# Tuning a helical minibinder against a Georgenia DUF1330 protein

The starting design is a 78-residue helical minibinder that lays its first two helices against a DUF1330 domain-containing protein from an unclassified Georgenia.

Target sequence: MTTYVIARIREIMDPDRFDEYRTGMPAALAQYGGRYLVRGALEDVAEGGEPERIAVIEFPSREAADTFWNSEEYTALRNLREGATIVQIGIVDGVMPQP

Starting binder: SEAEFLADFSVSELRLSIKKGSAEKKLESYKRIIRKRIRKAGVDKEYVLRLIEKQLKKKMTKEAREMLRNFYEELKSE

Co-folded model of the target and the binder:
């Protein structure tokens, strides 16, 4: 089951640390089969709320996403981001492909 | 390319930060990040100048426009 990691980035307080984080992310993701589908672009709000920056990462399975999230590679990157952004990150399963 | 995307992101964030009245340290961080993309990541300077031109077409105060235009002229002369 394809799994998505969705980040809503409300504020970037430390652009230098965030830039370092984002630079390292593609290589770390690749080790677990992850890839960006959306890289943090500011959304165009069609209805409700204030725009946030949206990142969407696709993993081939929930297990791959969970393994990445708990990996030493991501933990090091998470430490770079700590205190540098205000962000909400969720992990959700996709729908099954239609037969 | 990824480097071009990161440059585009940083140019957009610079404008947004100027619009919000962010601290000068934050503005300087984005300027440094943009220069790094040109100098170290091989992003074409003319491409970055066009990204800034696009941002300059958006609504902003006289002060904000002057700040963004100053950065544009600095890059152009480098």
């Amino acid at each position: 089951m394809t799994t998505y990691v969705i980040a809503r980035i409300r504020e970037i307080m430390d652009p230098d640390r965030f830039d370092e984080y984002r630079t390292g992310m593609p290589a770390a993701l690749a080790q677990y089969g992850g890839r960006y589908l959306v890289r943090g672009a500011l959304e165009d709000v069609a209805e409700g709320g204030e725009p946030e920056r949206i990142a969407v990462i696709e993993f081939p399975s929930r297990e791959a996403a969970d393994t990445f999230w708990n990996s030493e590679e991501y933990t090091a990157l998470r430490n770079l981001r700590e205190g540098a952004t205000i962000v909400q990150i969720g992990i959700v399963d996709g729908v099954m492909p239609q037969p | 390319s990824e480097a071009e995307f990161l440059a585009d992101f940083s140019v957009s964030e610079l404008r947004l930060s100027i619009k919000k009245g962010s601290a000068e340290k934050k503005l300087e961080s984005y300027k440094r990040i943009i220069r790094k993309r040109i100098r170290k990541a091989g992003v074409d300077k003319e491409y970055v100048l066009r990204l800034i031109e696009k941002q300059l077409k958006k609504k902003m105060t006289k002060e904000a426009r002057e700040m963004l235009r100053n950065f544009y002229e600095e890059l152009k002369s480098e």

Binder helix 1 sets Phe5 and Phe9 against target Arg22, while its glutamates pair with target strand residues Arg39 and Arg53. Helix 2 covers target Pro15 and offers positive charges to the neighboring Asp16 and Asp19.

Nothing here is measured: every structure and outcome comes from a structure prediction model. Each step makes substitutions in the reference, meaning the best design so far.

## Step 1: E2N/S29V

Binder Glu2, in helix 1, forms a salt bridge with target Arg39. Ser29, in helix 2, touches target Pro15 and hydrogen-bonds to Asp16. With E2N/S29V, predicted binding drops.

Asn2 hydrogen-bonds to Arg39 and rests on target Pro26, while Val29 keeps only the Pro15 contact. Binder Leu6 picks up Arg22, but that apparently cannot offset the weaker polar pairing or valine's poor fit to helices.

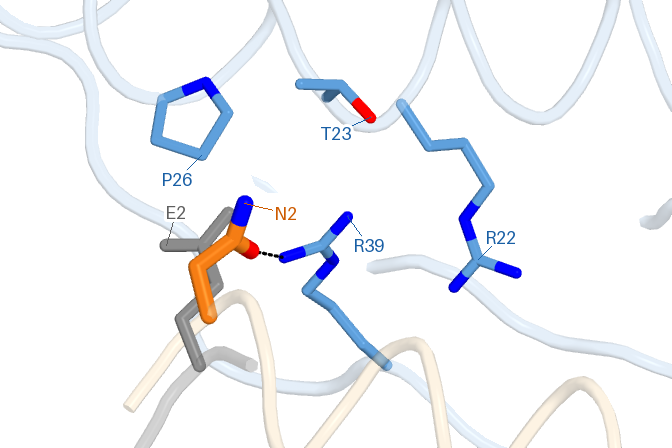
E2N near target Pro26 and Arg39, with the old side chain gray, the new one orange and target residues blue. The close-ups each come from a single predicted structure, whose polar contacts are dashed; the text counts only contacts that most of the models share.

## Step 2: F5E/E13I

In helix 1, binder Phe5 lies against target Arg22 and Arg39, and Glu13 both packs and ion-pairs with Arg53. F5E/E13I is predicted to reduce affinity sharply.

The model cannot place this binder reliably. Isoleucine has no charge to offer Arg53, a plausible cause, though an aromatic ring disappears too.

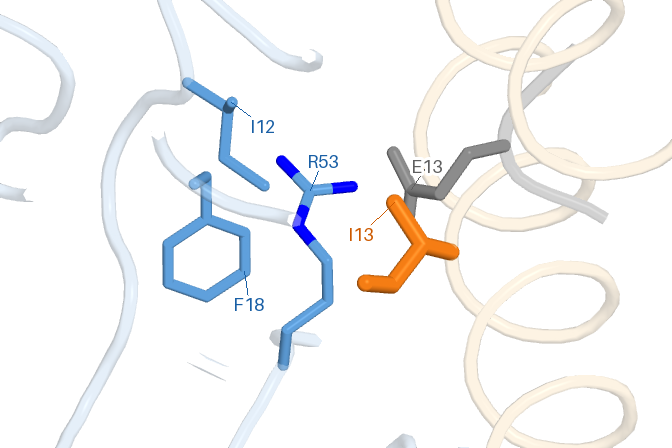
E13I with target Ile12, Phe18 and Arg53.

## Step 3: E13D/I33A

This shortens binder Glu13, the partner of target Arg53, and Ile33, which covers target Pro15 and Asp19 from helix 2. Predicted binding after E13D/I33A is far worse than the reference's.

No dependable pose emerges. Aspartate keeps the charge but may lack the reach, and alanine gives up most of isoleucine's packing surface.

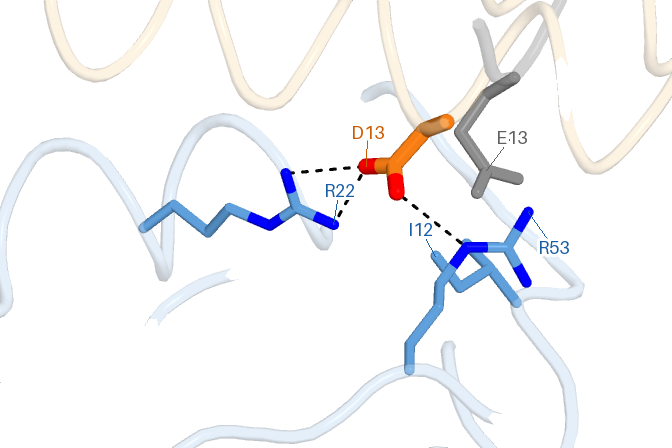
E13D among target Ile12, Arg22 and Arg53.

## Step 4: F5E/S10A

Binder Phe5 sits against target Arg22 and Arg39, while Ser10, also in helix 1, has no stable partner on the target. The computed verdict on F5E/S10A is a gain, and this becomes the reference.

Glu5 forms a salt bridge with Arg39, binder Leu6 now meets Arg22, and Glu13 adds packing on target Ile12. Ala10 stays out of contact but may steady the helix, so the credit is shared. In hindsight, E13I looks like the likelier problem in step 2.

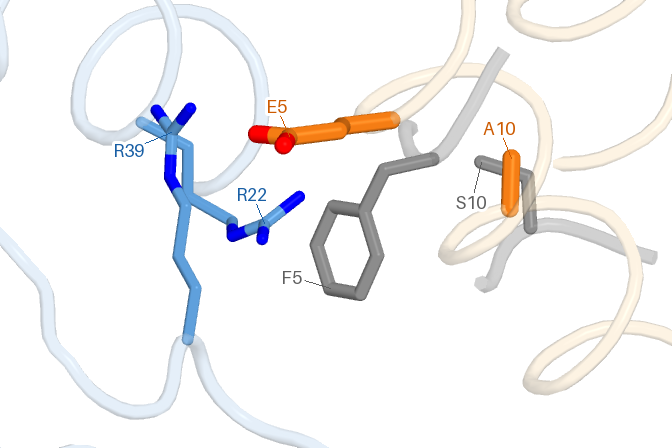
F5E/S10A, shown with target Arg22 and Arg39.

## Step 5: E5K/E13Y

Binder Glu5 pairs with target Arg39, and Glu13 pairs with Arg53 while touching Ile12. The binder with E5K/E13Y is expected to bind far less avidly than the reference.

Its position on the target becomes uncertain. Both arginines lose an acidic partner, and lysine would probably repel Arg39.

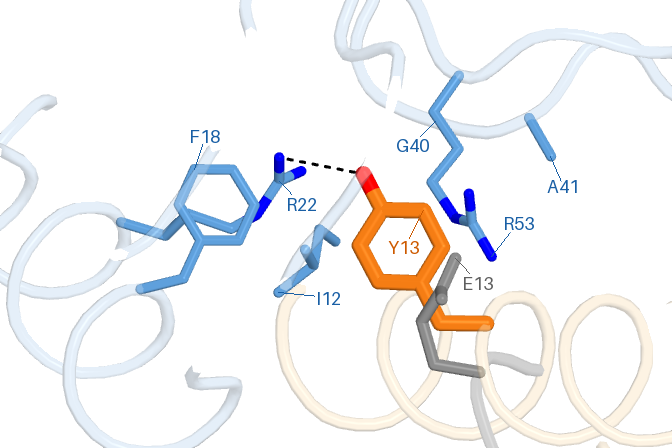
E13Y among target Ile12, Phe18, Arg22 and Arg53.

## Step 6: E2Q/E13L

Here the substitutions fall on binder Glu2, the other partner of target Arg39, and Glu13, lying against Ile12 and Arg53. With E2Q/E13L, the modelled hold on the target is much looser.

The prediction settles on no trustworthy arrangement. Leucine could supply packing, but neither new side chain is charged, which suggests that this basic surface needs its acids.

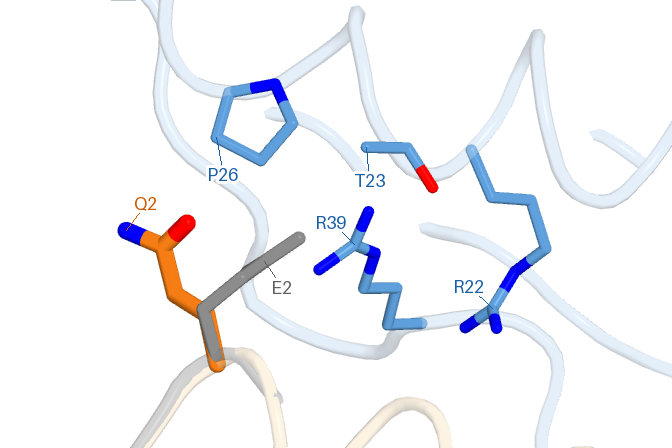
E2Q near target Arg22 and Arg39, with the variant overlaid on the earlier design's pose.

## Step 7: L6A/S29I

Binder Leu6, in helix 1, rests on target Arg22 and Thr23, and Ser29 contacts Pro15 and Asp16. Given L6A/S29I, predicted binding falls.

Ala6 only grazes Arg22, and Ile29 touches Pro15 without the hydrogen bond. Binder Glu5 adds packing on Arg39, but the Glu2 bridge to Arg39 and the Lys36 bridge to target Asp19 go. The altered side chains may seat both helices less well.

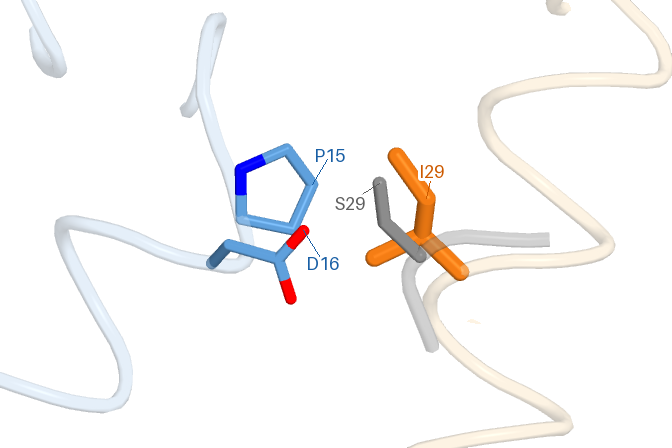
S29I beside target Pro15 and Asp16.

## Step 8: S29N/R32E

Both binder residues face target Asp16 from helix 2, Ser29 with a hydrogen bond and Arg32 with a salt bridge. Compared with the reference, S29N/R32E is predicted to cut affinity severely.

The model finds no convincing complex. Putting an acid opposite Asp16 is the obvious suspect, although Asn29 may contribute.

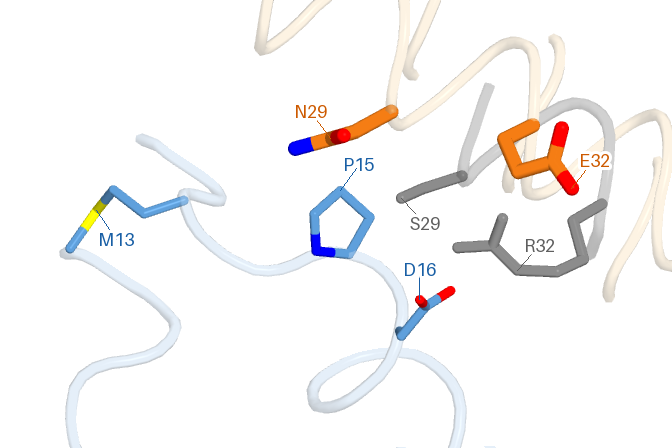
S29N/R32E with target Met13, Pro15 and Asp16.

## Step 9: F9Y/I33V

Binder Phe9, in helix 1, nestles among target Ile12, Phe18, Arg22 and Gly40, while Ile33 covers Pro15 and Asp19. After F9Y/I33V, computed binding is far below that of the reference.

These modest changes leave the docking unresolved. Tyrosine's hydroxyl may be hard to accommodate in a largely nonpolar hollow, and valine offers less surface to Pro15.

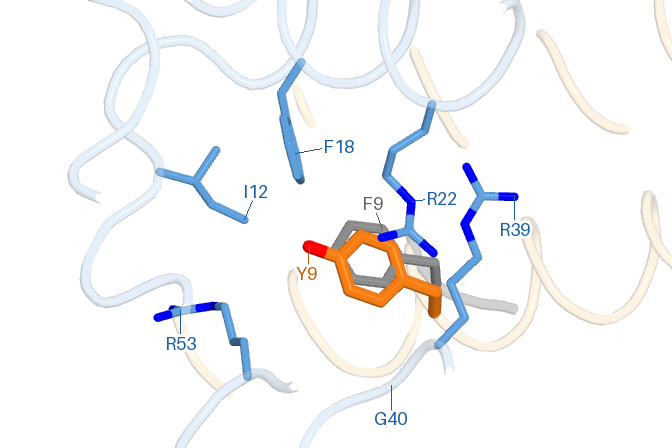
F9Y among target Ile12, Phe18, Arg22 and Gly40.

## Step 10: Y30F/R32N

In helix 2, binder Tyr30 leans on target Pro15 and Arg32 pairs with Asp16. The predicted verdict on Y30F/R32N is a heavy loss.

Phe30 touches target Ile12 as well as Pro15, but Asn32 makes no lasting contact. Binder Lys58 finds target Glu43, while Glu5 loses Arg39 and binder Leu16 leaves target Leu42. The missing Asp16 bridge probably matters, and the distant changes suggest a shifted binder.

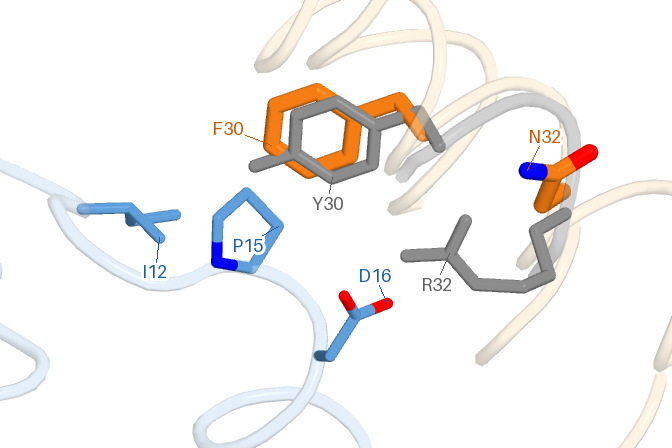
Y30F/R32N with target Ile12, Pro15 and Asp16.

## Step 11: L6D/S29T

Binder Leu6 packs against target Arg22 and Thr23, and Ser29 against Pro15, with a hydrogen bond to Asp16. The L6D/S29T binder should, by prediction, bind less avidly than the reference.

Asp6 bridges to Arg22 and Arg39, but binder Glu2 loses Arg39, and Thr29 retains only Pro15. The extra acid may compete for an arginine already served, at the cost of leucine's packing.

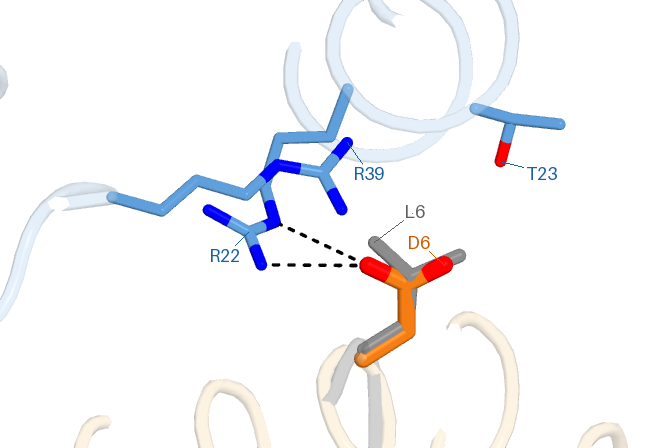
L6D with target Arg22, Thr23 and Arg39.

## Step 12: I33V/S77E

Binder Ile33 spans target Pro15 and Asp19, whereas Ser77, in helix 4, has no regular target contact. The predicted effect of I33V/S77E is a much looser hold.

Val33 lies against Asp16 and Asp19 and misses Pro15, and the binder's Glu5 bridge to Arg39 disappears. Glu77 stays clear of the target, so the smaller side chain at 33 is the likelier cause, though it is not tested alone.

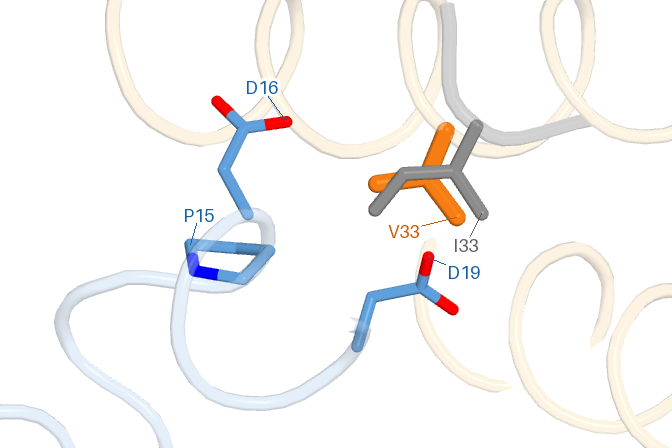
I33V with target Pro15, Asp16 and Asp19.

## Step 13: F9L/E13Q

Binder Phe9 fills the hollow by target Ile12 and Phe18, and Glu13, a turn along, holds Arg53. With F9L/E13Q, expected binding drops steeply.

Leu9 reaches only Arg22 and Arg39. Gln13 hydrogen-bonds to Arg22 and still touches Arg53, without a salt bridge. Binder Arg15 and Lys58 pair with target Glu43, while Glu5 and Leu16 lose their partners. Helix 1 seems to slip once ring and charge are both gone.

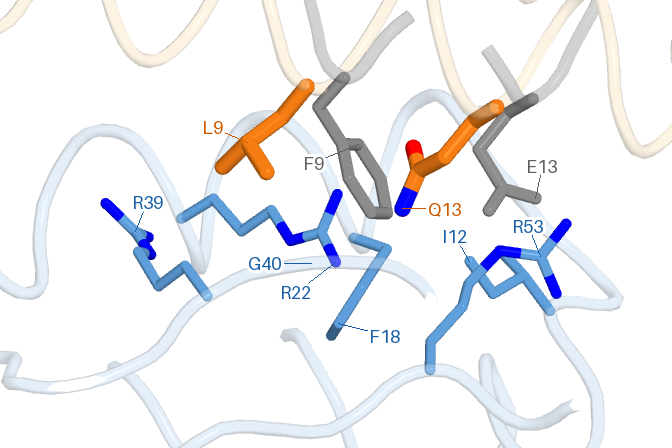
F9L/E13Q among target Ile12, Phe18, Arg22 and Arg53.

## Step 14: E5W/K20D

In helix 1, binder Glu5 forms a salt bridge with target Arg39, and Lys20 another with target Glu11. E5W/K20D is predicted to lower affinity relative to the reference.

Trp5 lies against Arg39, and Asp20 has no consistent partner. Aromatic packing apparently does not repay the lost ion pairs.

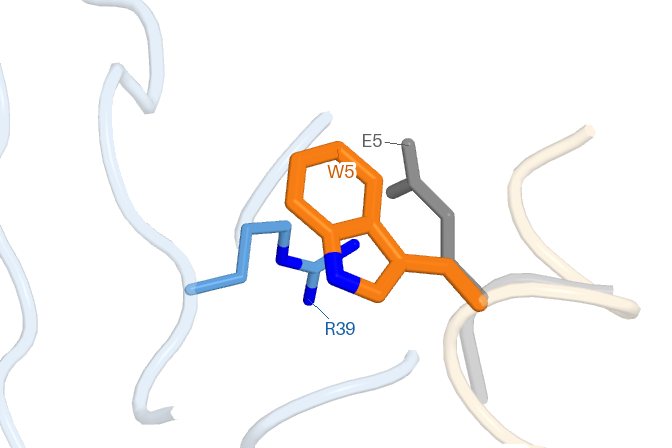
E5W beside target Arg39.

## Step 15: L6Q/Y30V

Binder Leu6 covers target Arg22 and Thr23, and Tyr30 rests on Pro15. Modelled binding after L6Q/Y30V is much worse than the reference's.

Gln6 packs and hydrogen-bonds with Arg22, and Val30 still touches Pro15. Binder Glu5 adds contacts with Arg22 and Arg39, and Phe9 with Arg53. However, Glu13 stops packing on Arg53, Leu16 leaves target Leu42, and binder Arg37 loses its hydrogen bond to Thr23. Removing the ring may let the helices settle differently.

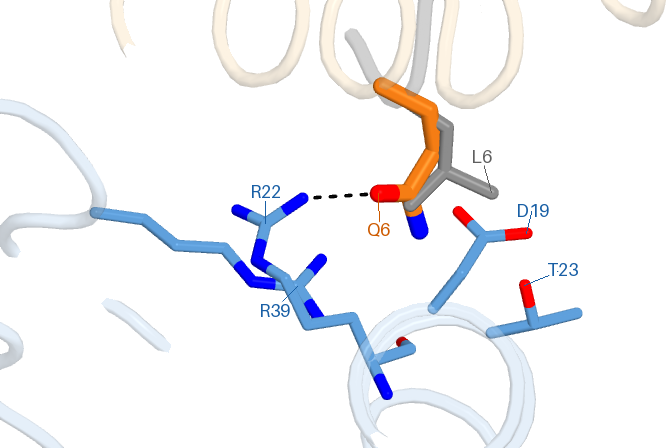
L6Q with target Asp19, Arg22, Thr23 and Arg39.

## Step 16: E13I/Y30V

Binder Glu13 engages target Ile12 and Arg53, while Tyr30 contacts Pro15. The computed verdict on E13I/Y30V is a large loss.

No reliable binding mode appears. Each substitution has featured in another poorly ranked pair, and together they plausibly weaken both helices' footing.

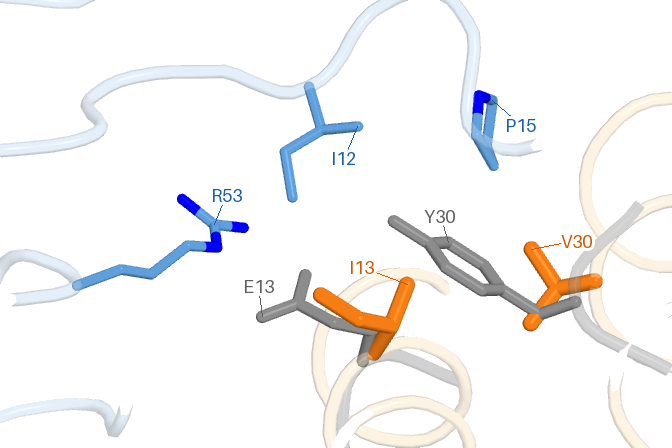
E13I/Y30V with target Ile12, Pro15 and Arg53, the variant superimposed on the earlier design's pose.

## Step 17: L6Q/Y30A

The substitutions again fall on binder Leu6, against target Arg22 and Thr23, and Tyr30, against Pro15. With L6Q/Y30A, the binder is expected to bind much less avidly than the reference.

The model cannot dock it with confidence. Only alanine in place of valine separates this from step 15, which hints that bulk at position 30 helps fix the pose.

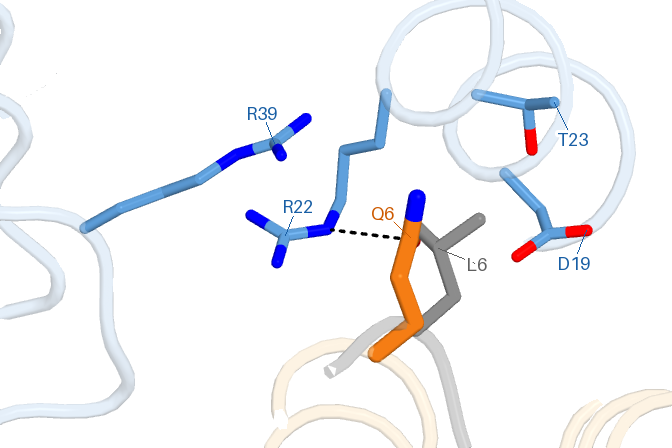
L6Q near target Arg22 and Thr23.

## Step 18: R37Y/I52V

Binder Arg37, in helix 2, forms a salt bridge with target Asp19 and a hydrogen bond with Thr23. Ile52, in helix 3, has no persistent target contact. R37Y/I52V gives a tighter predicted hold and becomes the reference.

Tyr37 both hydrogen-bonds to Asp19 and packs against it, while binder Lys36 still supplies the countercharge. Tyrosine may therefore add surface where a second positive charge is dispensable. Val52 stays off the interface but could act through the fold. Binder Ser29 loses its hydrogen bond to Asp16, so that bond seems inessential.

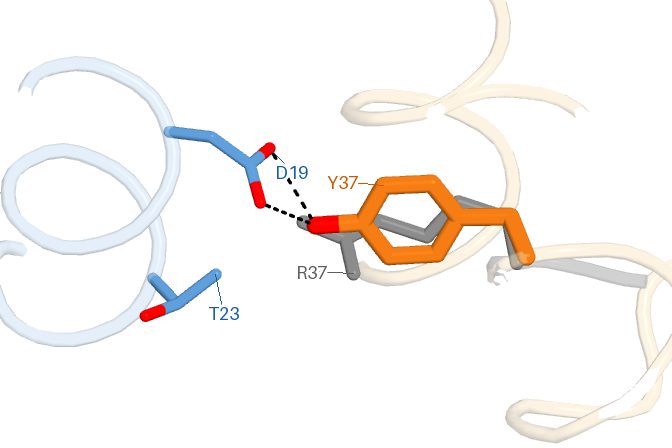
R37Y with target Asp19 and Thr23.

## Step 19: F9Y/Y30F

Binder Phe9 contacts target Ile12, Phe18, Arg22 and Gly40, and Tyr30 contacts Pro15. Given F9Y/Y30F, predicted binding falls a long way.

Tyr9 keeps Arg22 and Gly40 but loses Ile12 and Phe18, suggesting that its hydroxyl keeps it out of the hollow. Phe30 adds Ile12. Binder Glu2 meets target Pro26 and Lys58 pairs with Glu43, while Glu5 and Leu16 lose their partners. Much of this echoes step 10, so Y30F may share the blame.

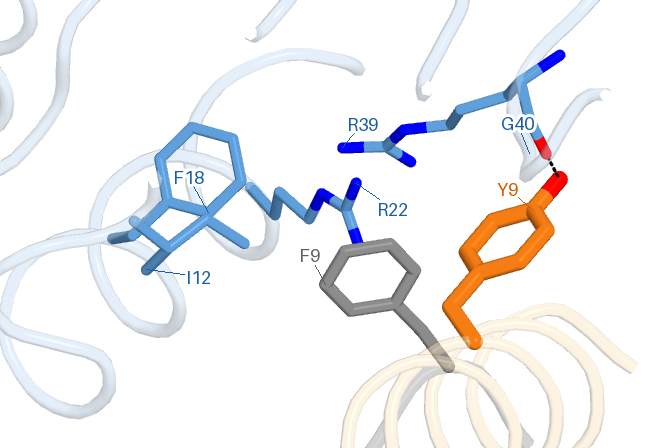
F9Y among target Ile12, Phe18, Arg22, Arg39 and Gly40.

## The best design and what the target wants

The best design comes from step 18 and carries F5E/S10A/R37Y/I52V. It is predicted to bind far better than the start, with a confidently modelled interface.

Final binder: SEAEELADFAVSELRLSIKKGSAEKKLESYKRIIRKYIRKAGVDKEYVLRLVEKQLKKKMTKEAREMLRNFYEELKSE

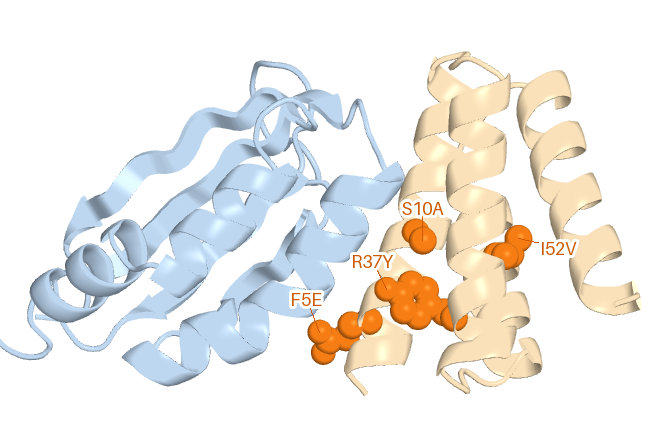
The final complex, with the target pale blue, the binder pale orange and side chains that differ from the start as orange spheres.

Since substitutions always come in pairs, preferences at single positions are inferences. On binder helix 1, the predictions favor glutamates at 2 and 5 for target Arg39, and especially at 13 for Arg53, where every replacement belongs to a much poorer design. They also favor Phe9 in the hollow by target Ile12 and Phe18, Leu6 over Arg22 and Thr23, and retaining the contact of binder Leu16 with target Leu42.

On helix 2, they favor surrounding target Pro15 with binder Lys26, a small Ser29, Tyr30 and a full-sized Ile33, with Lys26 also hydrogen-bonding to the backbone of target Ile12. Target Asp16 and Asp19 are best met by binder Arg32 and Lys36, with Tyr37 adding packing and a hydrogen bond at Asp19.

The changes to avoid, on these predictions, are neutralizing or reversing the binder's charges at 2, 5, 13 and 32, shortening residue 13, shrinking 6, 30 or 33, and placing a beta-branched residue at 29. Even swaps between phenylalanine and tyrosine at 9 and 30 appear only in designs predicted to be far weaker.